The target is a putative quinol monooxygenase from Robiginitalea.

Target sequence: MKQLDATARFRIKPGQMEPFKKIAAQMIAAVQEKELGAGCLRYDWFYNEELSECLVREIYRDSAAVLQHMENVGPMLGQLLTISELSLQACGTPSEELKKASEGMAITYYHFEAGA

Starting nanobody, numbered sequentially along the chain: EVQLVESGGGLVQPGGSLRLSCAASGGTSNSFFRGWFRQAPGKEREFVAAIFLPPRPTAYADSVKGRFTISADNSKNTAYLQMNSLKPEDTAVYYCAKYSSGSKFDWGQGTLVTVSS

Predicted structure:
Amino acid sequence: MKQLDATARFRIKPGQMEPFKKIAAQMIAAVQEKELGAGCLRYDWFYNEELSECLVREIYRDSAAVLQHMENVGPMLGQLLTISELSLQACGTPSEELKKASEGMAITYYHFEAGA
Amino acid sequence: EVQLVESGGGLVQPGGSLRLSCAASGGTSNSFFRGWFRQAPGKEREFVAAIFLPPRPTAYADSVKGRFTISADNSKNTAYLQMNSLKPEDTAVYYCAKYSSGSKFDWGQGTLVTVSS
């Protein structure tokens, strides 16, 4: 399955919720400008303030779209990673290039088996 | 324990160039993010440049695009920042950062860059 459907989970450090949301808004704007409706099919940010967590629901047309996303938001992602922990679960089959690019990340890939 | 050591800072005239190095020791050699941040007196630390795991996409703050180039040499576990066309506004303490699996950011102690006549 070329399409990649990912959930990113950020665990935000104490006192960092407001700075986190400010950077997140910049990332959303960058995706709206360059990716949404092309390579990016979904990019929604959900918060649980009690747990200091954020989930990002992301869908990309293919692995190349994910690589483009990483390039587009890289500086802002780097800033988020200074104030939070990130883990990802991704459904679909990543290209070899994407697997290499994501090796340092806490990411788990799940291949498609069946669906409705 | 991971240690990051920056070098290459100094005093340079406007329009000049410097190359910063960030050597890493300890910990794992694998990193999906190596980056540079800077902090001018009285200001918050700000992002400058980053390089990711292969295929090595890079990212830059708008204020440095076209002037600064980040690179990495994995065999030396070292990241570099080539800074060209330096301006007084680039004066800051420059910190390197490394993010590895296990969700920890490691920081260097900083190297001062002063751009002044």

All structures and effects on binding described here come from computation rather than measurement.

The first variant combines F52Y and T58R in CDR2 of the binder. Neither original residue has assignable contacts, because the starting design cannot be placed reliably on the target. The pair is predicted to be deleterious. Its placement is equally uncertain, so no structural explanation is available, and the starting design remains the current lead.

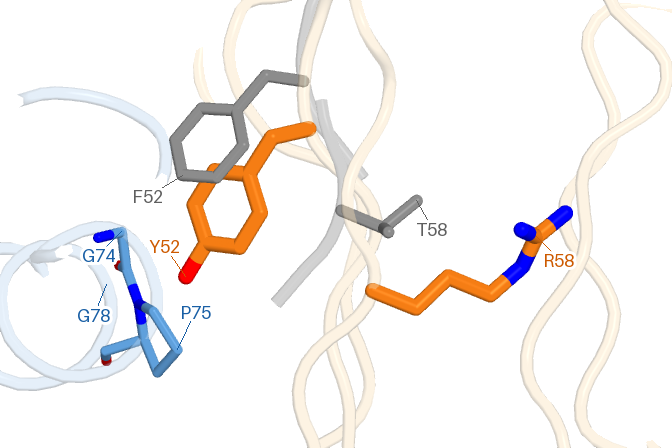
F52Y and T58R near target G74, P75 and G78, with old side chains in gray, new ones in orange and target residues in blue. In every panel, a dashed line is a polar contact in that particular model; the text goes by what most predictions agree on, which may be fewer bonds.

P54N in CDR2 is paired with S101E in CDR3, again at positions without defined contacts. This variant outperforms the start in silico and becomes the current lead. The binder now has a discernible pose, with N54 against target K100 and A101 and with E101 grazing target G104. Replacing proline may free CDR2 to fit the helix, although the two effects cannot be separated.

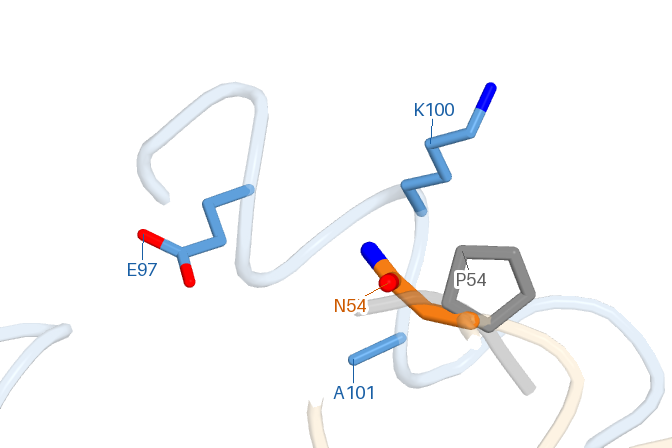
P54N with target E97, K100 and A101.

E101D shortens the side chain that grazes target G104, while F105Y adds a hydroxyl to the CDR3 ring resting on target L81 and T82. Computed binding goes down, and both are discarded. The pose becomes uncertain again, leaving it unclear which substitution is responsible.

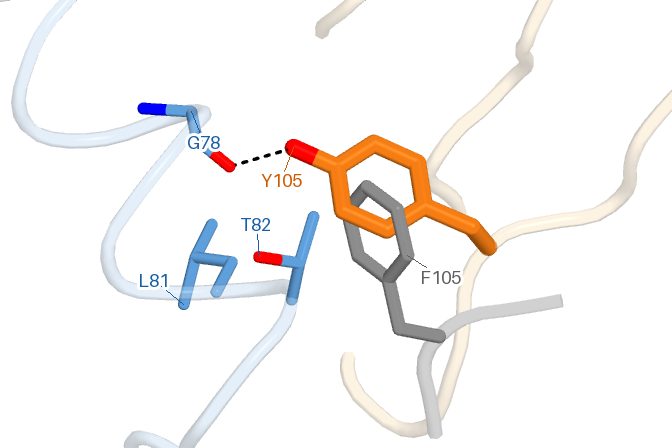
F105Y with target G78, L81 and T82.

F105L replaces the same ring, on target L81 and T82, with a smaller aliphatic group. The substitution is predicted to be beneficial and is carried forward. Leucine preserves both contacts, while binder F33 gains target L81 and binder L53 gains target K100 and A101. Less bulk here may let the neighboring loops settle closer.

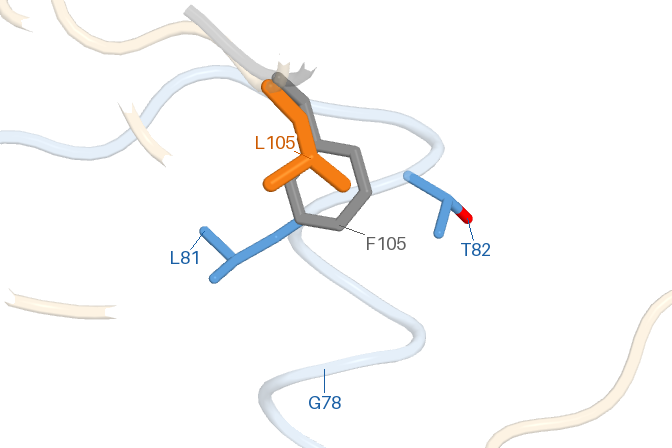
F105L with target G78, L81 and T82.

P57L removes a CDR2 proline that lies against target L67, M70 and E71. The variant underperforms the current lead in silico and is dropped. Leucine retains only E71, and binder F33, F52 and L53 each lose a contact, despite gains elsewhere in CDR1 and CDR3. The compact proline ring probably fits this helix better and helps shape the loop.

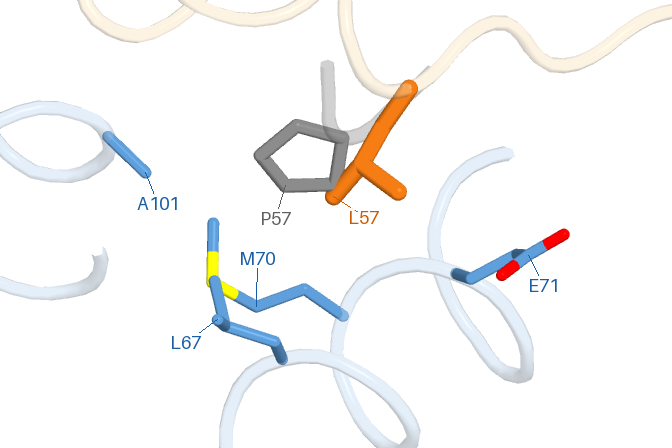
P57L with target L67, M70, E71 and A101.

In CDR1, F32Y adds a hydroxyl to a ring that contacts target L81 and M105. The predicted effect is neutral, and the current lead keeps phenylalanine. Tyrosine holds M105 and exchanges L81 for target M70, while binder Y99 also reaches M105. Either aromatic ring appears able to serve this hydrophobic patch.

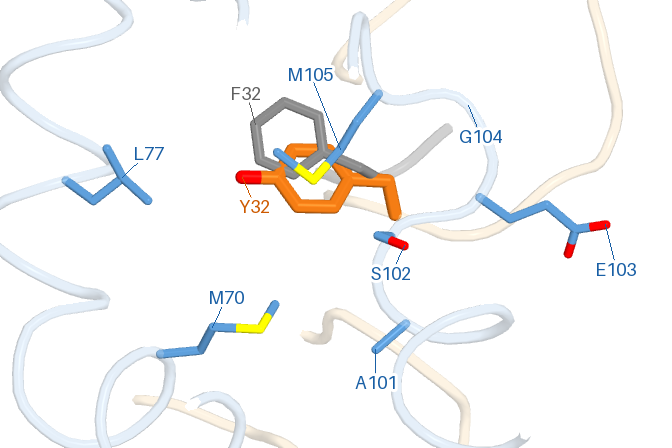
F32Y with target M70, L77 and the stretch from A101 to M105.

L53G deletes the CDR2 side chain that leans on target K100 and A101. Computed binding goes up sharply, making this variant the current lead. Glycine only skims those residues. Binder F32 gains target L86, whereas binder S103 loses a backbone-to-backbone hydrogen bond to L86 and binder K104 leaves target E85. These contacts do not explain so large a gain, which may reflect relieved crowding or a loop conformation more accessible to glycine.

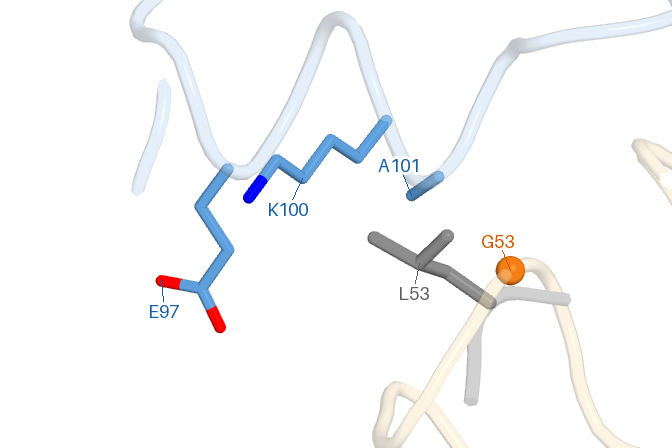
L53G with target E97, K100 and A101.

R56D reverses the charge of a CDR2 residue that forms a salt bridge with target E97. It is accompanied by P57L, at the proline on target L67, M70 and E71. The combination is predicted to be strongly deleterious and is not retained. D56 finds no stable partner, and L57 loses L67. An acid is probably a poor match for E97, but P57L was already unfavorable alone and may share the cost.

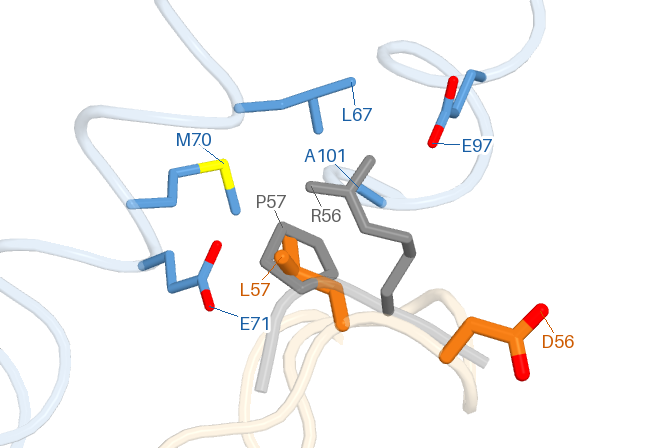
R56D and P57L with target L67, M70, E71, E97 and A101.

A59L enlarges a CDR2 residue that sits against target G74 and P75. Alongside it, Y99I replaces a CDR3 tyrosine that contacts target L81 and hydrogen-bonds to the backbone of target L86. The variant underperforms in silico by a wide margin and is set aside. L59 keeps only P75, and I99 keeps L81 without the hydrogen bond. Both crowding at the helix and loss of the tyrosine's polar anchor are plausible causes.

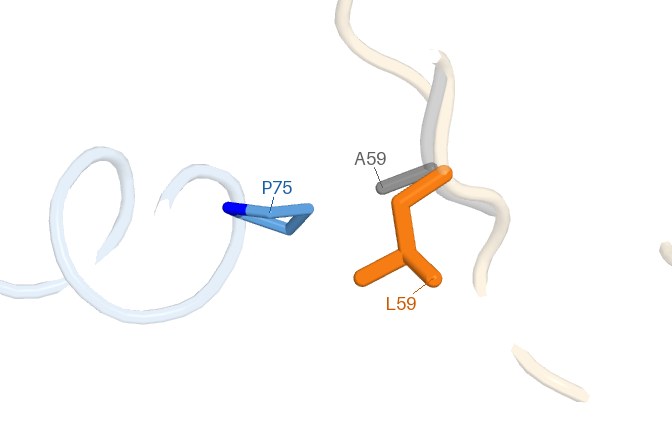
A59L with target P75, the old binder superimposed on the new pose.

P57E and A59D put acids at the CDR2 positions covering target L67, M70 and E71, and target G74 and P75, respectively. Computed binding goes down steeply, so the current lead stands. The pose shifts, E57 lies close to the like-charged target E71, and D59 retains only P75. Binder F32 also loses its backbone hydrogen bond to target E103. Repulsion and the cost of burying charge probably disturb the fit.

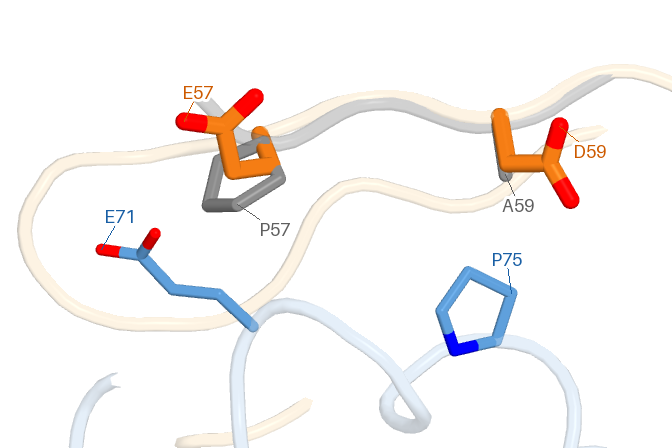
P57E and A59D with target E71 and P75, the old binder superimposed on the new pose.

The next variant joins F52Y, at a ring lying on target M70, G74 and L77, with L105I, at the leucine on target L81 and T82. Together they are predicted to be beneficial, and both enter the current lead. Y52 keeps the packing and adds hydrogen bonds to the backbone of target G74 and G78. I105 touches only T82, while binder F32 gains target L81 and binder E101 bonds to target G104 through the backbone. The tyrosine hydroxyl plausibly exploits the accessible main chain at the two glycines, although its contribution is not isolated.

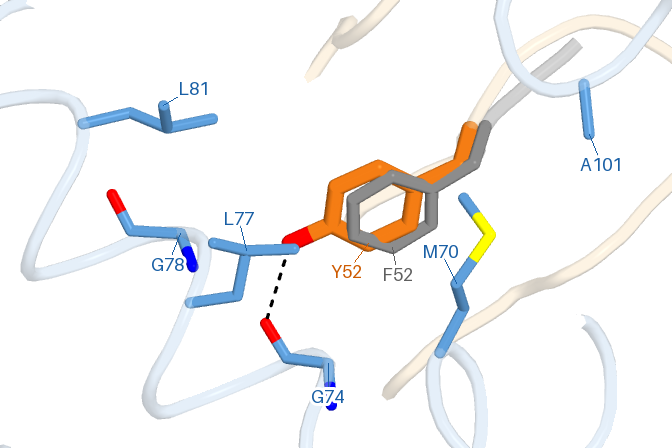
F52Y with target M70, G74, L77, G78, L81 and A101.

F33L replaces a CDR1 ring on target G78 and L81, and Y99G removes the tyrosine that contacts target L81 and bonds to the L86 backbone. In silico, the variant underperforms substantially, and both rings are kept. L33 hardly reaches L81, G99 has no persistent contact, and the backbone bonds to target E103 and G104 disappear. Losing both aromatic side chains probably leaves L81 poorly covered and loosens the adjacent loops.

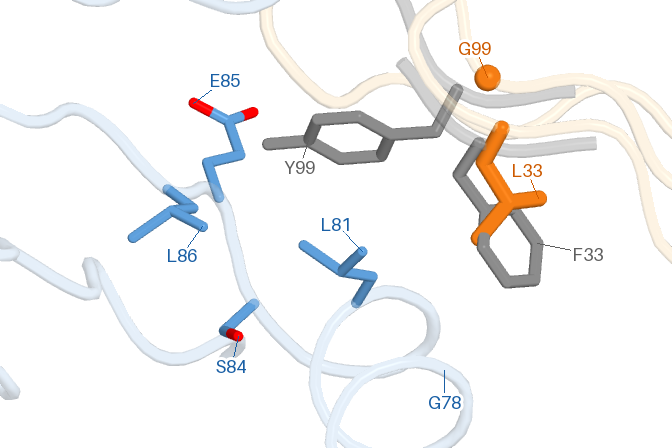
F33L and Y99G with target G78, L81, S84, E85 and L86.

Y52H alters the residue that covers target M70, G74 and L77 and bonds to the G74 and G78 backbone. The prediction is strongly deleterious, so tyrosine stays. Histidine contacts only M70 and makes neither hydrogen bond. Its smaller, more polar ring seems unable to span the hydrophobic surface and reach the glycines.

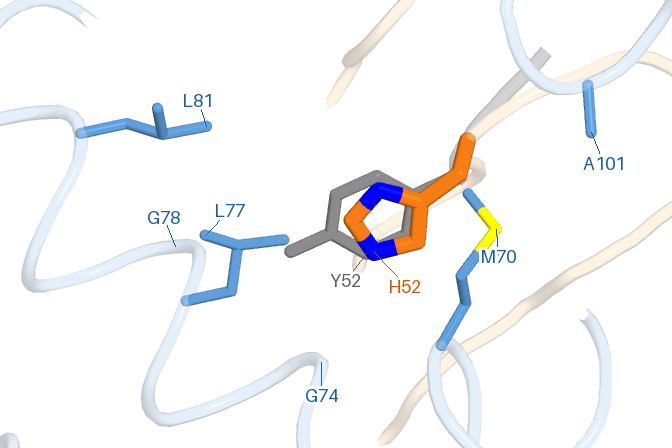
Y52H with target M70, G74, L77, G78, L81 and A101.

F32L and F33Y modify adjacent CDR1 rings. Binder F32 contacts target M70, L81, G104 and M105 and shares a backbone hydrogen bond with E103, while binder F33 covers target G78 and L81. Computed binding goes down markedly, and neither substitution is adopted. L32 merely brushes target K100 and E103, Y33 brushes G78, and binder Y52 loses much of its hold on the helix. The phenylalanines appear to form a hydrophobic core that this pair cannot reproduce.

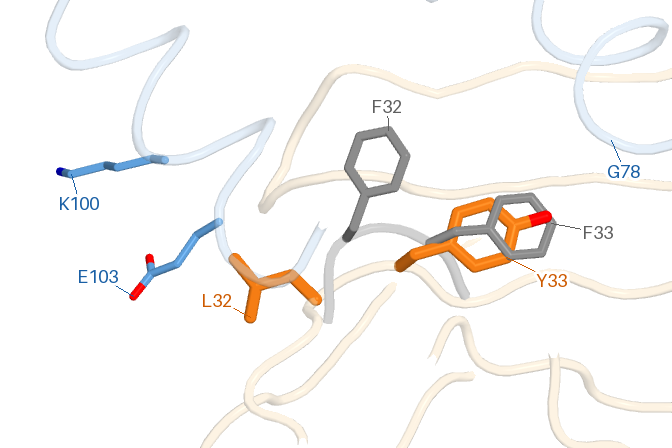
F32L and F33Y with target G78, K100 and E103, the old binder superimposed on the new pose.

S31F introduces a large ring at a CDR1 position in only marginal contact with target E103. The variant falls far short of the current lead in silico and is discarded. F31 makes only glancing contact with target E103 and G104, and binder Y52 loses its bond to target G78. The ring apparently finds no pocket on this polar loop and may perturb the nearby packing.

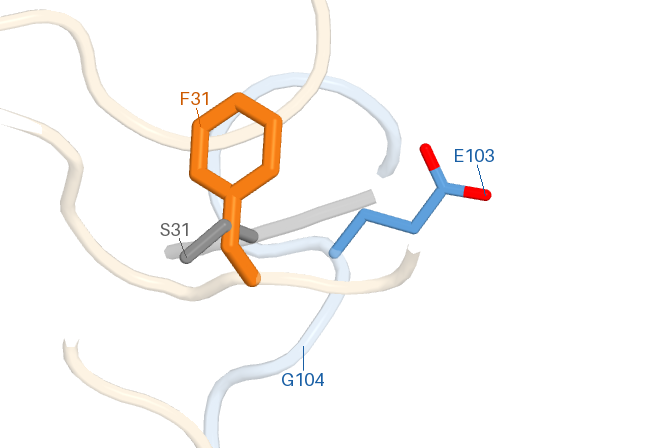
S31F with target E103 and G104.

T58I changes a CDR2 residue that just reaches target E71, and S103Y enlarges a CDR3 residue lying against target E85. The pair is predicted to be deleterious and is not carried forward. I58 remains peripheral. Y103 keeps E85 and adds target A106, but binder E101 loses its backbone bond to target G104. The added packing may not compensate, and neither substitution can be singled out.

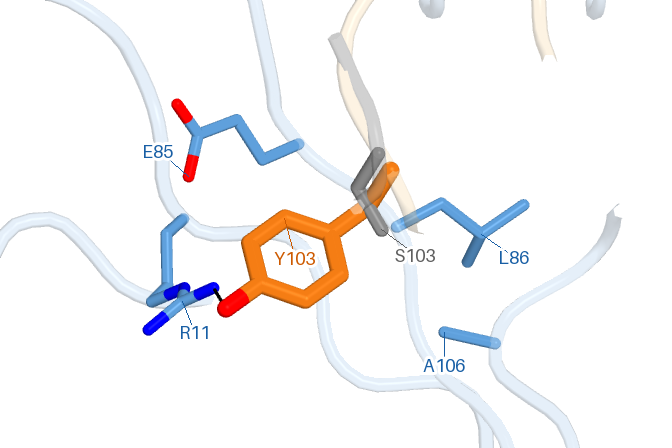
S103Y with target R11, E85, L86 and A106.

T58R on its own replaces the threonine at the fringe of target E71 with a long, basic side chain. Computed binding goes down considerably, and the current lead is unchanged. Arginine forms no salt bridge and still only grazes E71, so the contacts do not explain the loss. The result suggests that T58R may also have burdened the first variant, where it accompanied F52Y.

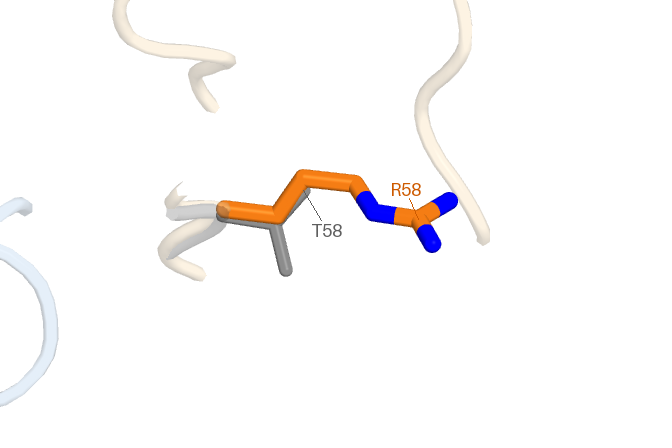
T58R, with no target residue close enough to be drawn.

T58S removes a methyl group from the same threonine beside target E71. This substitution is predicted to be highly deleterious, and threonine is retained. S58 has no lasting target contact, binder P57 loses target L67, and binder E101 loses its bond to target G104. Since isoleucine, arginine and serine all appear in poorer variants, threonine's combination of branching and a hydroxyl may support the shape of CDR2.

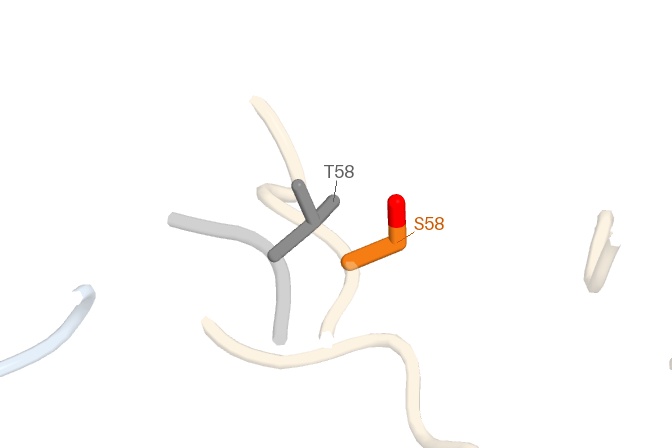
T58S, with no target residue close enough to be drawn.

The best design overall carries F52Y, L53G, P54N, S101E and F105I relative to the start. It far outperforms the starting nanobody in silico and has a confidently predicted interface.

Final sequence: EVQLVESGGGLVQPGGSLRLSCAASGGTSNSFFRGWFRQAPGKEREFVAAIYGNPRPTAYADSVKGRFTISADNSKNTAYLQMNSLKPEDTAVYYCAKYSEGSKIDWGQGTLVTVSS

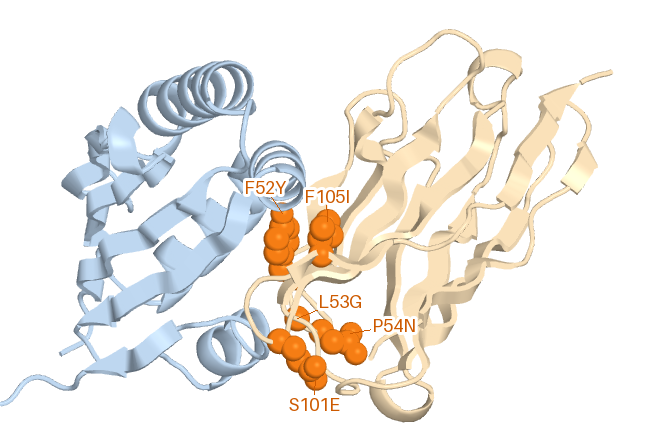
The final complex, with the target in pale blue, the binder in pale orange and side chains that differ from the start as orange spheres.

For this target, the predictions favor aromatic packing on the largely hydrophobic surface around M70, L77, L81 and M105, supported by hydrogen bonds to its backbone. The binder supplies phenylalanine at 33, an aromatic ring at 32 that also bonds through its backbone to target E103, and tyrosines at 52 and 99 that reach the main chain of target G74, G78 and L86. Compact P57 and A59 fit the helical face from target L67 to P75, and R56 pairs with target E97. Glycine is favored over leucine at binder position 53, and an aliphatic side chain over phenylalanine at 105, which joins framework F37 and W107 on target T82. Framework F47 covers target P75, and binder E101 adds a backbone bond to target G104.

The predictions argue against shrinking the central aromatic residues, placing acids at binder positions 56, 57 and 59, or adding bulk at 31 and 59, although much of this evidence comes from paired substitutions. They also favor keeping binder T58, even though it makes almost no direct contact with the target.